# Nanobody substitutions against a MoaD/ThiS family protein

The target is a MoaD/ThiS family protein from Thermoprotei.

Target sequence: MTLIKFYGYYREKIGENSIEVRGAYTLQELLEKLKEELKEKKEILFEDGKLKRNILLAVNDDLVSLDNIAEVYISDKDTVSIMPLPSGG

Starting nanobody, numbered sequentially like the target: DVQLQESGGGSVQAGGSLTLSCTASGLSSGLTLIGWYRQAPGKERELIATIIPGDGTYYKDSVQGRFIITRDNTGDNTKSTVTLQMNRLKPEDTAVYYCNTFSYRRDTHTWGQGTRVTVSS

Modelled complex:
């Protein structure tokens, strides 16, 4: 299974540090399964069926463009991080 | 601990350019952003540009296309020089500019002392 970790505002609103997802081979597939897992909470991360544009998304420690998520392959050893831009303090 | 030193601020005419520099040491690995914030008089501090490992960059809309953030790691992954090239400056860009790191895992900011930029019309 692939581990999805939430940080900052998203961790607080979702109420979970992480969620485990099975059976995804691309980041796009993973995010669709996450949407299903979140149910009514999906609106915290998704708008019009797509991940909100102000989200920072990383596979392990590497940021991924939201425009190419269908082309990013993942494995059961990967951690996907969902992070807000930090506030100005 | 992380230590940050900014330089390169000053006064310029509108339409001009400035380059800000930040030398960072003591950086932790992982999910850590390094970048630039600014605070204009009477305004809240705002994130304007950031780099993360893995070639990601972010720019606030008001600076997109005019500002360029770059990072140079000089052989030691605990140190970086981060540069903000500011082009086509406007009076609205007048602010104190801060180098900053943010660690998602520690949920903490580290701030430089700030460098003042003044853009005259």
């Amino acid at each position: 299974m692939t581990l999805i970790k939430f940080y900052g505002y998203y961790r607080e609103k979702i109420g979970e540090n992480s969620i485990e997802v099975r059976g995804a081979y691309t980041l796009q597939e993973l995010l669709e399964k996450l949407k299903e897992e979140l149910k009514e909470k999906k609106e915290i991360l998704f708008e019009d069926g797509k991940l909100k544009r102000n989200i920072l998304l990383a596979v392990n420690d590497d940021l991924v463009s939201l425009d190419n998520i269908a082309e990013v392959y993942i494995s059961d050893k990967d951690t996907v991080s969902i992070m807000p831009l930090p506030s100005g303090g | 601990d992380v230590q940050l030193q900014e330089s390169g601020g000053g006064s310029v005419q509108a339409g001009g350019s400035l380059t800000l520099s930040c030398t960072a040491s003591g950086l932790s690995s992982g999910l850590t952003l390094i970048g630039w914030y600014r605070q204009a008089p009477g305004k809240e501090r705002e994130l304007i540009a950031t780099i993360i490992p893995g070639d990601g960059t972010y720019y606030k809309d008001s600076v997109q296309g005019r500002f360029i953030i770059t990072r140079d790691n000089t052989g030691d992954n605990t140190k970086s020089t981060v540069t903000l090239q500011m082009n086509r400056l406007k009076p609205e860009d007048t602010a104190v500019y801060y180098c900053n790191t943010f660690s998602y895992r520690r949920d903490t900011h580290t701030w430089g002392q700030g460098t003042r930029v003044t853009v005259s019309s």

All structures and binding effects here come from computation, with nothing measured.

## G54->L

The binder's G54, in CDR2, only grazes target D62. When G54->L is introduced, predicted binding is essentially unchanged. The leucine brushes target L63, V64 and S65, probably too lightly to bury much surface. The starting sequence remains the working design.

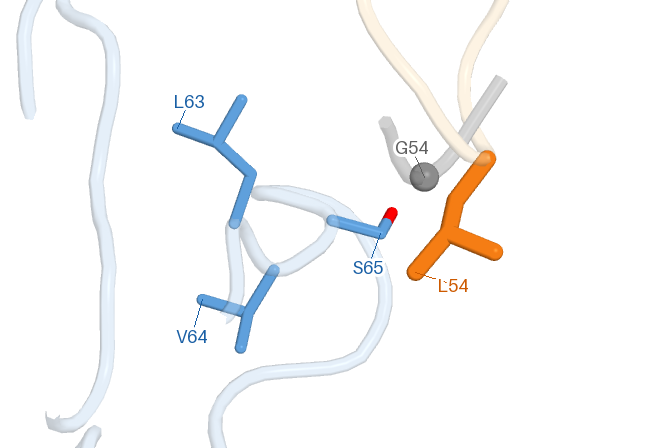
G54->L near target L63, V64 and S65, with the old side chain gray, the new one orange and target residues blue. These views use one predicted model apiece and draw its polar contacts as dashes; the text goes by what most predictions agree on, which may be fewer bonds.

## Y104->T

In CDR3, Y104 rests against target Y7, M83 and P84 and hydrogen-bonds to the P84 backbone. This mutant is predicted to bind far worse, and no reliable binding arrangement emerges. Threonine is probably too short to replace either the ring's packing or its hydrogen bond. Y104 stays.

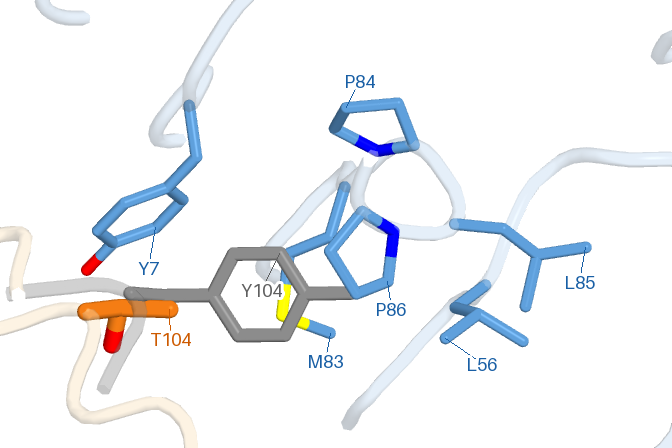
Y104->T laid onto the earlier pose, near target Y7, M83 and P84.

## L31->E + I52->F

L31 in CDR1 lies against target Y7, D61 and M83, while I52 in CDR2 touches target L63. The expected effect on affinity is severely detrimental, and the complex cannot be modelled with confidence. Glutamate may be repelled by target D61, and phenylalanine may crowd its site, but their effects cannot be separated. Neither is kept.

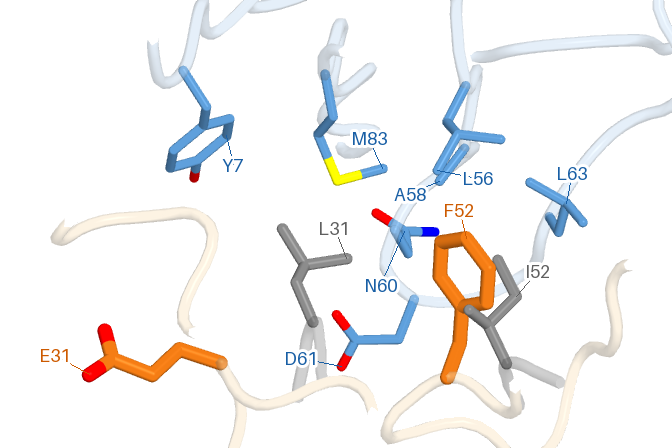
L31->E + I52->F near target Y7, D61, L63 and M83.

## Y104->R

This substitution replaces the tyrosine that meets target Y7, M83 and P84. Swapped into the working design, it impairs predicted binding. Arginine contacts target L63 and M83 and hydrogen-bonds to S81, but the nanobody shifts, and its L31 leaves target Y7 and M83. A long, flexible chain apparently finds other partners without reproducing the ring's fit. The mutant is dropped.

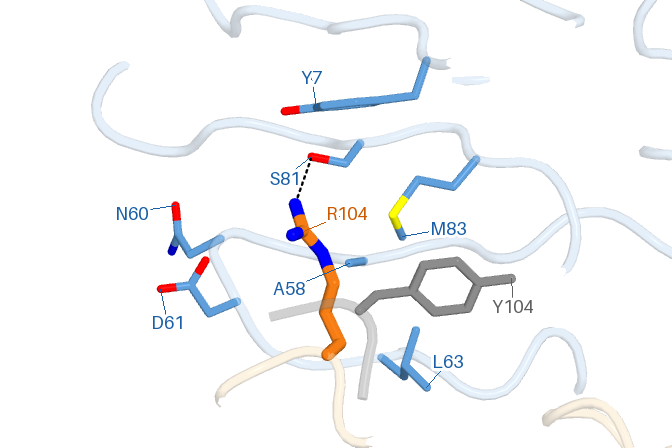
Y104->R near target L63, S81 and M83, with the old binder laid onto the new pose.

## P53->A + D107->E

P53 in CDR2 skims target D61, D62 and L63, and D107 in CDR3 has no lasting partner. In the modelled complex, this mutant binds more favorably than the working design. A53 settles against target L63, and E107 forms a salt bridge with target R11. Glutamate's extra methylene plausibly brings the charge within reach, though either substitution could contribute. Both enter the working design.

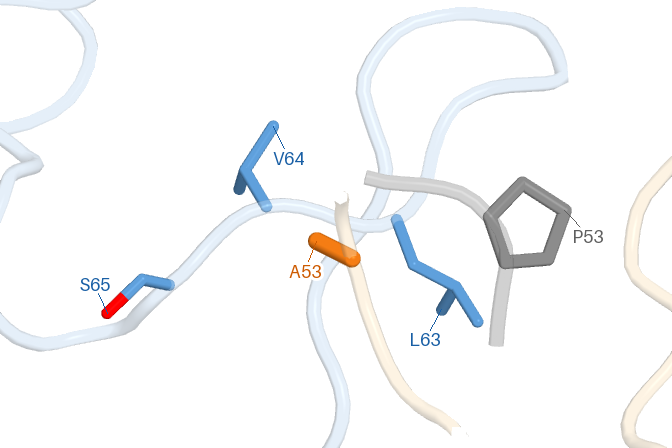
P53->A near target L63, V64 and S65, with the old binder laid onto the new pose.

## E107->I

The binder's E107 pairs with target R11. The E107->I mutant is predicted to bind less strongly than the working design. Isoleucine finds no stable contact, and the binder's L31 also loses touch with target D61. This supports a real contribution from the salt bridge, which a hydrocarbon side chain cannot form. E107 stays.

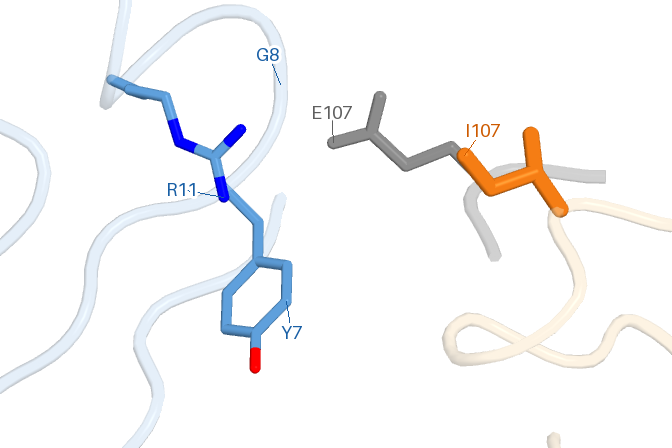
E107->I near target Y7, G8 and R11.

## L31->T

The binder's L31 contacts target Y7, D61 and M83. When L31->T is introduced alone, predicted binding is greatly weakened. Threonine makes no persistent contact with the target. Being shorter and more polar, it probably cannot cover the nonpolar surface that leucine reaches. L31 is retained.

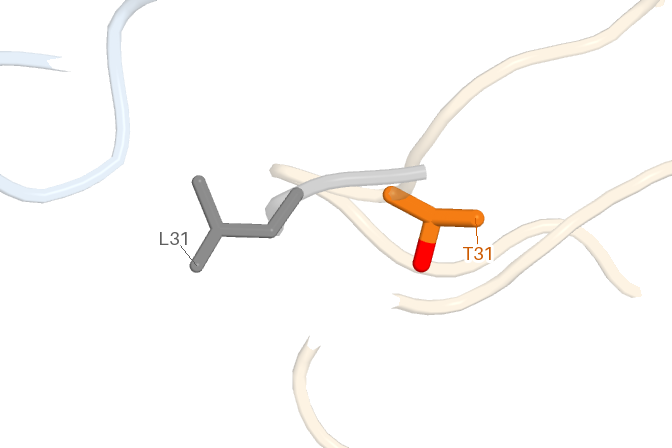
L31->T, with the old binder laid onto the new pose.

## I52->Y + Y58->T + Y104->F + E107->K

In the working design, I52 touches target L56 and L63, and Y58 touches target L85. Y104 contacts target Y7, L56, M83 and P84, with its hydrogen bond to P84, while E107 pairs with target R11.

This mutant is predicted to bind far worse and yields no trustworthy pose. Lysine would put a positive charge near target R11, phenylalanine lacks tyrosine's hydroxyl, and both CDR2 side chains change size. Any of these could be responsible, and none is kept.

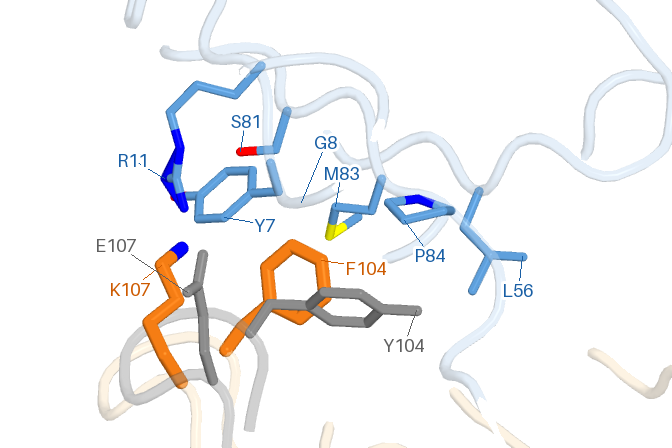
Y104->F + E107->K laid onto the earlier pose, near target Y7, R11, M83 and P84.

## F102->G

F102 in CDR3 leans on target P86. The expected effect on affinity is strongly detrimental. Glycine hardly reaches P86, the nanobody moves, and its L31 loses target Y7, D61 and M83. Aromatic rings stack well on proline, and this one probably helps position the rest of the interface. F102 stays.

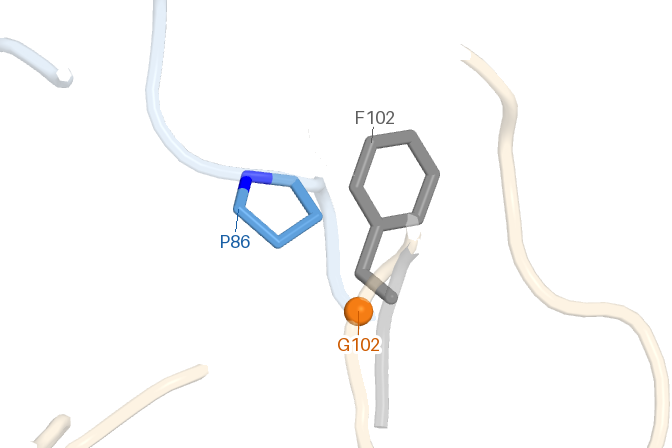
F102->G beside target P86, with the old binder laid onto the new pose.

## T108->E

T108 in CDR3 has no regular contact with the target. Swapping in glutamate does not appreciably alter predicted binding. E108 finds no partner either, which suggests that the useful charge at neighboring position 107 depends on precise placement. The working design is unchanged.

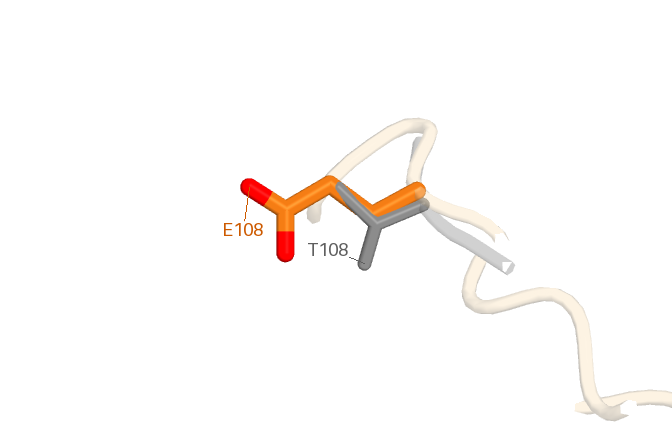
Close-up of T108->E in the binder.

## G30->Y + L33->F + Y104->R + R105->L

In CDR1, G30 grazes target D61, and L33 rests on target L56 and P86. In CDR3, Y104 meets target Y7, L56, M83 and P84, and R105 forms a salt bridge with target D61.

In the modelling, this mutant binds much less favorably than the working design and has no dependable pose. Y104->R was already unfavorable alone. Losing the salt bridge and adding bulk to CDR1 may compound that, but the shares are unknown. The set is discarded.

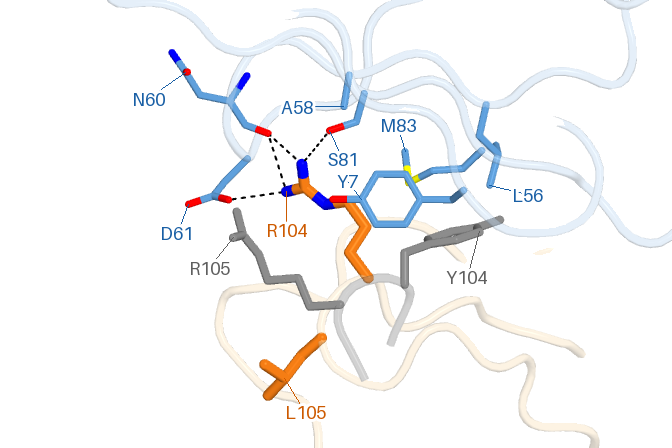
Y104->R + R105->L near target Y7, D61 and M83.

## Y58->M

Y58 in CDR2 lies against target L85. It seems from the prediction that this mutant binds about as strongly as the working design. Methionine keeps the L85 contact and also reaches target L56, so nonpolar bulk may matter more here than an aromatic ring. With no clear gain, Y58 stays.

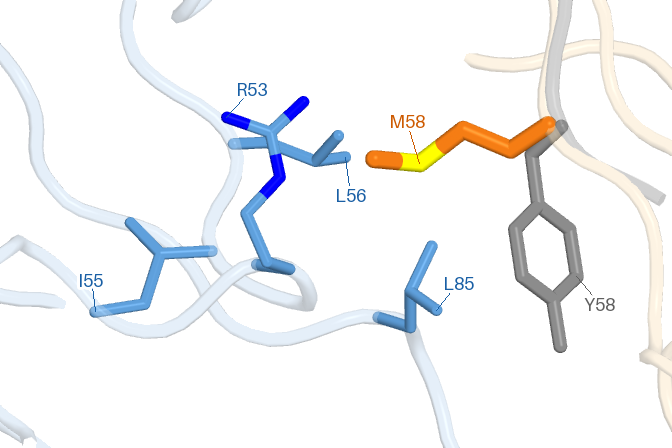
Y58->M near target L56 and L85.

## G30->S + F102->L

The binder's G30 lightly touches target D61, and its F102 sits against target P86. When both substitutions are introduced, predicted binding is weakened. S30 contacts D61 and L102 still meets P86, but the binder's Y37 and H109 lose their hydrogen bonds to the target's S87 backbone. Leucine may support the target's C-terminal tail less well than a flat ring, although serine's part is not isolated. Neither is kept.

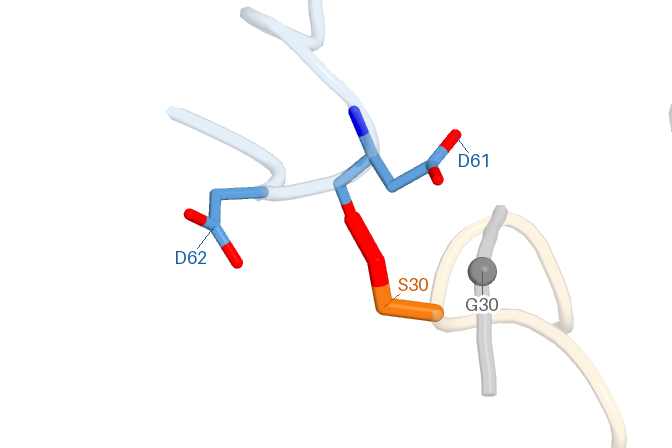
G30->S near target D61 and D62.

## L31->R + Y104->F

The binder's L31 and Y104 both touch target Y7 and M83. L31 also meets target D61, while Y104 meets L56 and hydrogen-bonds to P84. This mutant is predicted to bind worse.

The nanobody shifts, with R31 forming hydrogen bonds to target D62 and the L63 backbone. F104 now lies against target A58, D61, L63 and M83, without the bond to P84. The new contacts apparently fail to make up for the original fit, and either substitution could drive the move. Both are dropped.

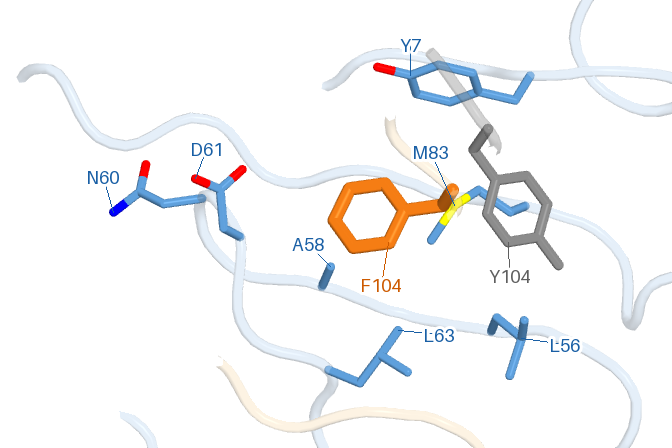
Y104->F near target A58, D61, L63 and M83.

## L31->Y + F102->W

The binder's L31 sits by target Y7, D61 and M83, and its F102 by target P86. The expected effect on affinity is highly detrimental, with no convincing arrangement of the complex. Both side chains grow, so crowding at one or both sites is plausible. The working design keeps L31 and F102.

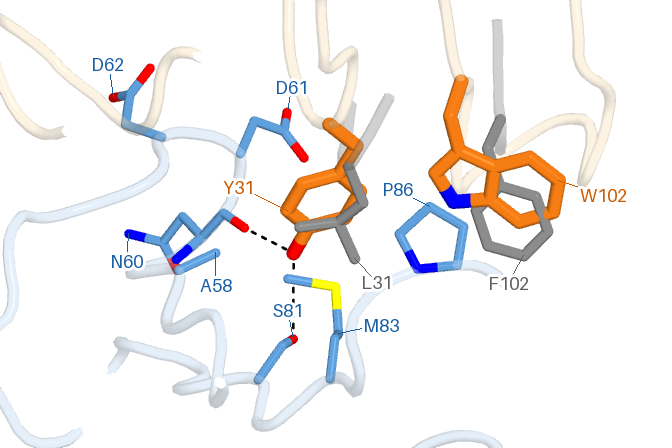
L31->Y + F102->W near target D61, M83 and P86.

## G56->D

G56 in CDR2 makes no sustained contact with the target. Swapped into the working design, G56->D boosts predicted binding. Aspartate hydrogen-bonds to target S65, although the binder's Y37 loses its bond to the target's S87 backbone. The gain likely comes from giving the serine a partner without displacing an existing side chain. D56 is carried forward.

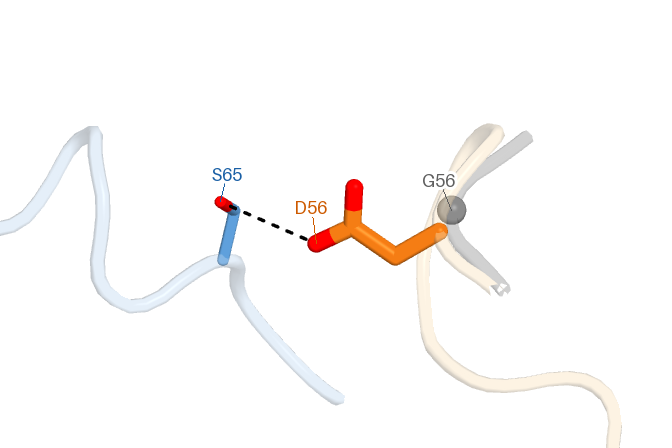
G56->D beside target S65.

## S28->I + G30->K + I52->L + R105->H

The binder's S28 has no consistent partner, and its I52 touches target L56. Its G30 grazes target D61, with which its R105 forms a salt bridge. In the modelled complex, this mutant binds more favorably than the working design.

K30 now lies against target D61, and H105 hydrogen-bonds to the same residue. L52 keeps target L56, I28 remains unengaged, and E107 gains a hydrogen bond to the target's G8 backbone. A closer fit around D61 may help, but no single substitution can be credited. All four are kept.

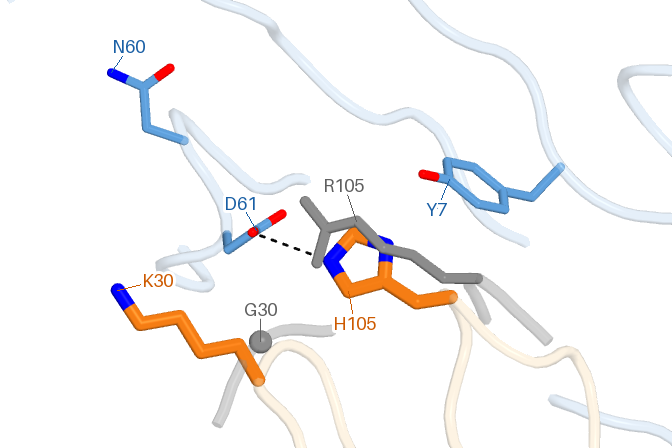
G30->K + R105->H near target Y7, N60 and D61.

## What this target wants from a binder

The best design carries S28->I + G30->K + I52->L + P53->A + G56->D + R105->H + D107->E and is predicted to bind far better than the start, with a confidently modelled interface.

Final sequence: DVQLQESGGGSVQAGGSLTLSCTASGLISKLTLIGWYRQAPGKERELIATILAGDDTYYKDSVQGRFIITRDNTGDNTKSTVTLQMNRLKPEDTAVYYCNTFSYHRETHTWGQGTRVTVSS

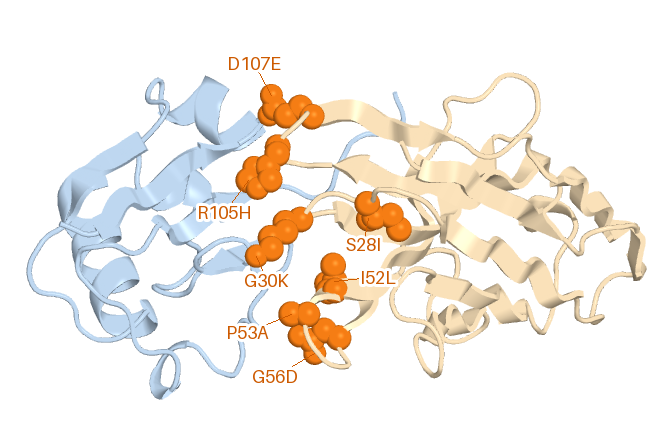
The final complex, with the target pale blue, the binder pale orange and side chains that differ from the start as orange spheres.

The predictions favor preserving a closely fitted, largely nonpolar core. The binder's L31 covers target D61, L63 and M83, and its F102 rests on target P86. Its Y104 lies against target Y7 and M83 while hydrogen-bonding to the P84 backbone. Nonpolar side chains at binder positions 33 and 52 meet target L56, A53 meets target L63 and V64, and either tyrosine or methionine at 58 suits target L85. The binder's Y37, R45, H109 and W111 hold the target's tail at S87 and G88, though they were never varied.

Around that core, the predictions favor polar groups that reach a specific partner: glutamate at binder position 107 for target R11, and aspartate at 56 for target S65. K30 and H105 beside target D61 are supported only as part of a combination.

The predictions argue against shrinking the binder's L31, F102 or Y104, putting arginine at 104, or removing the negative charge at 107. Every mutant that replaced L31, F102 or Y104 fared worse, including combinations with larger or charged side chains, so these positions are best left intact while contacts are added around them.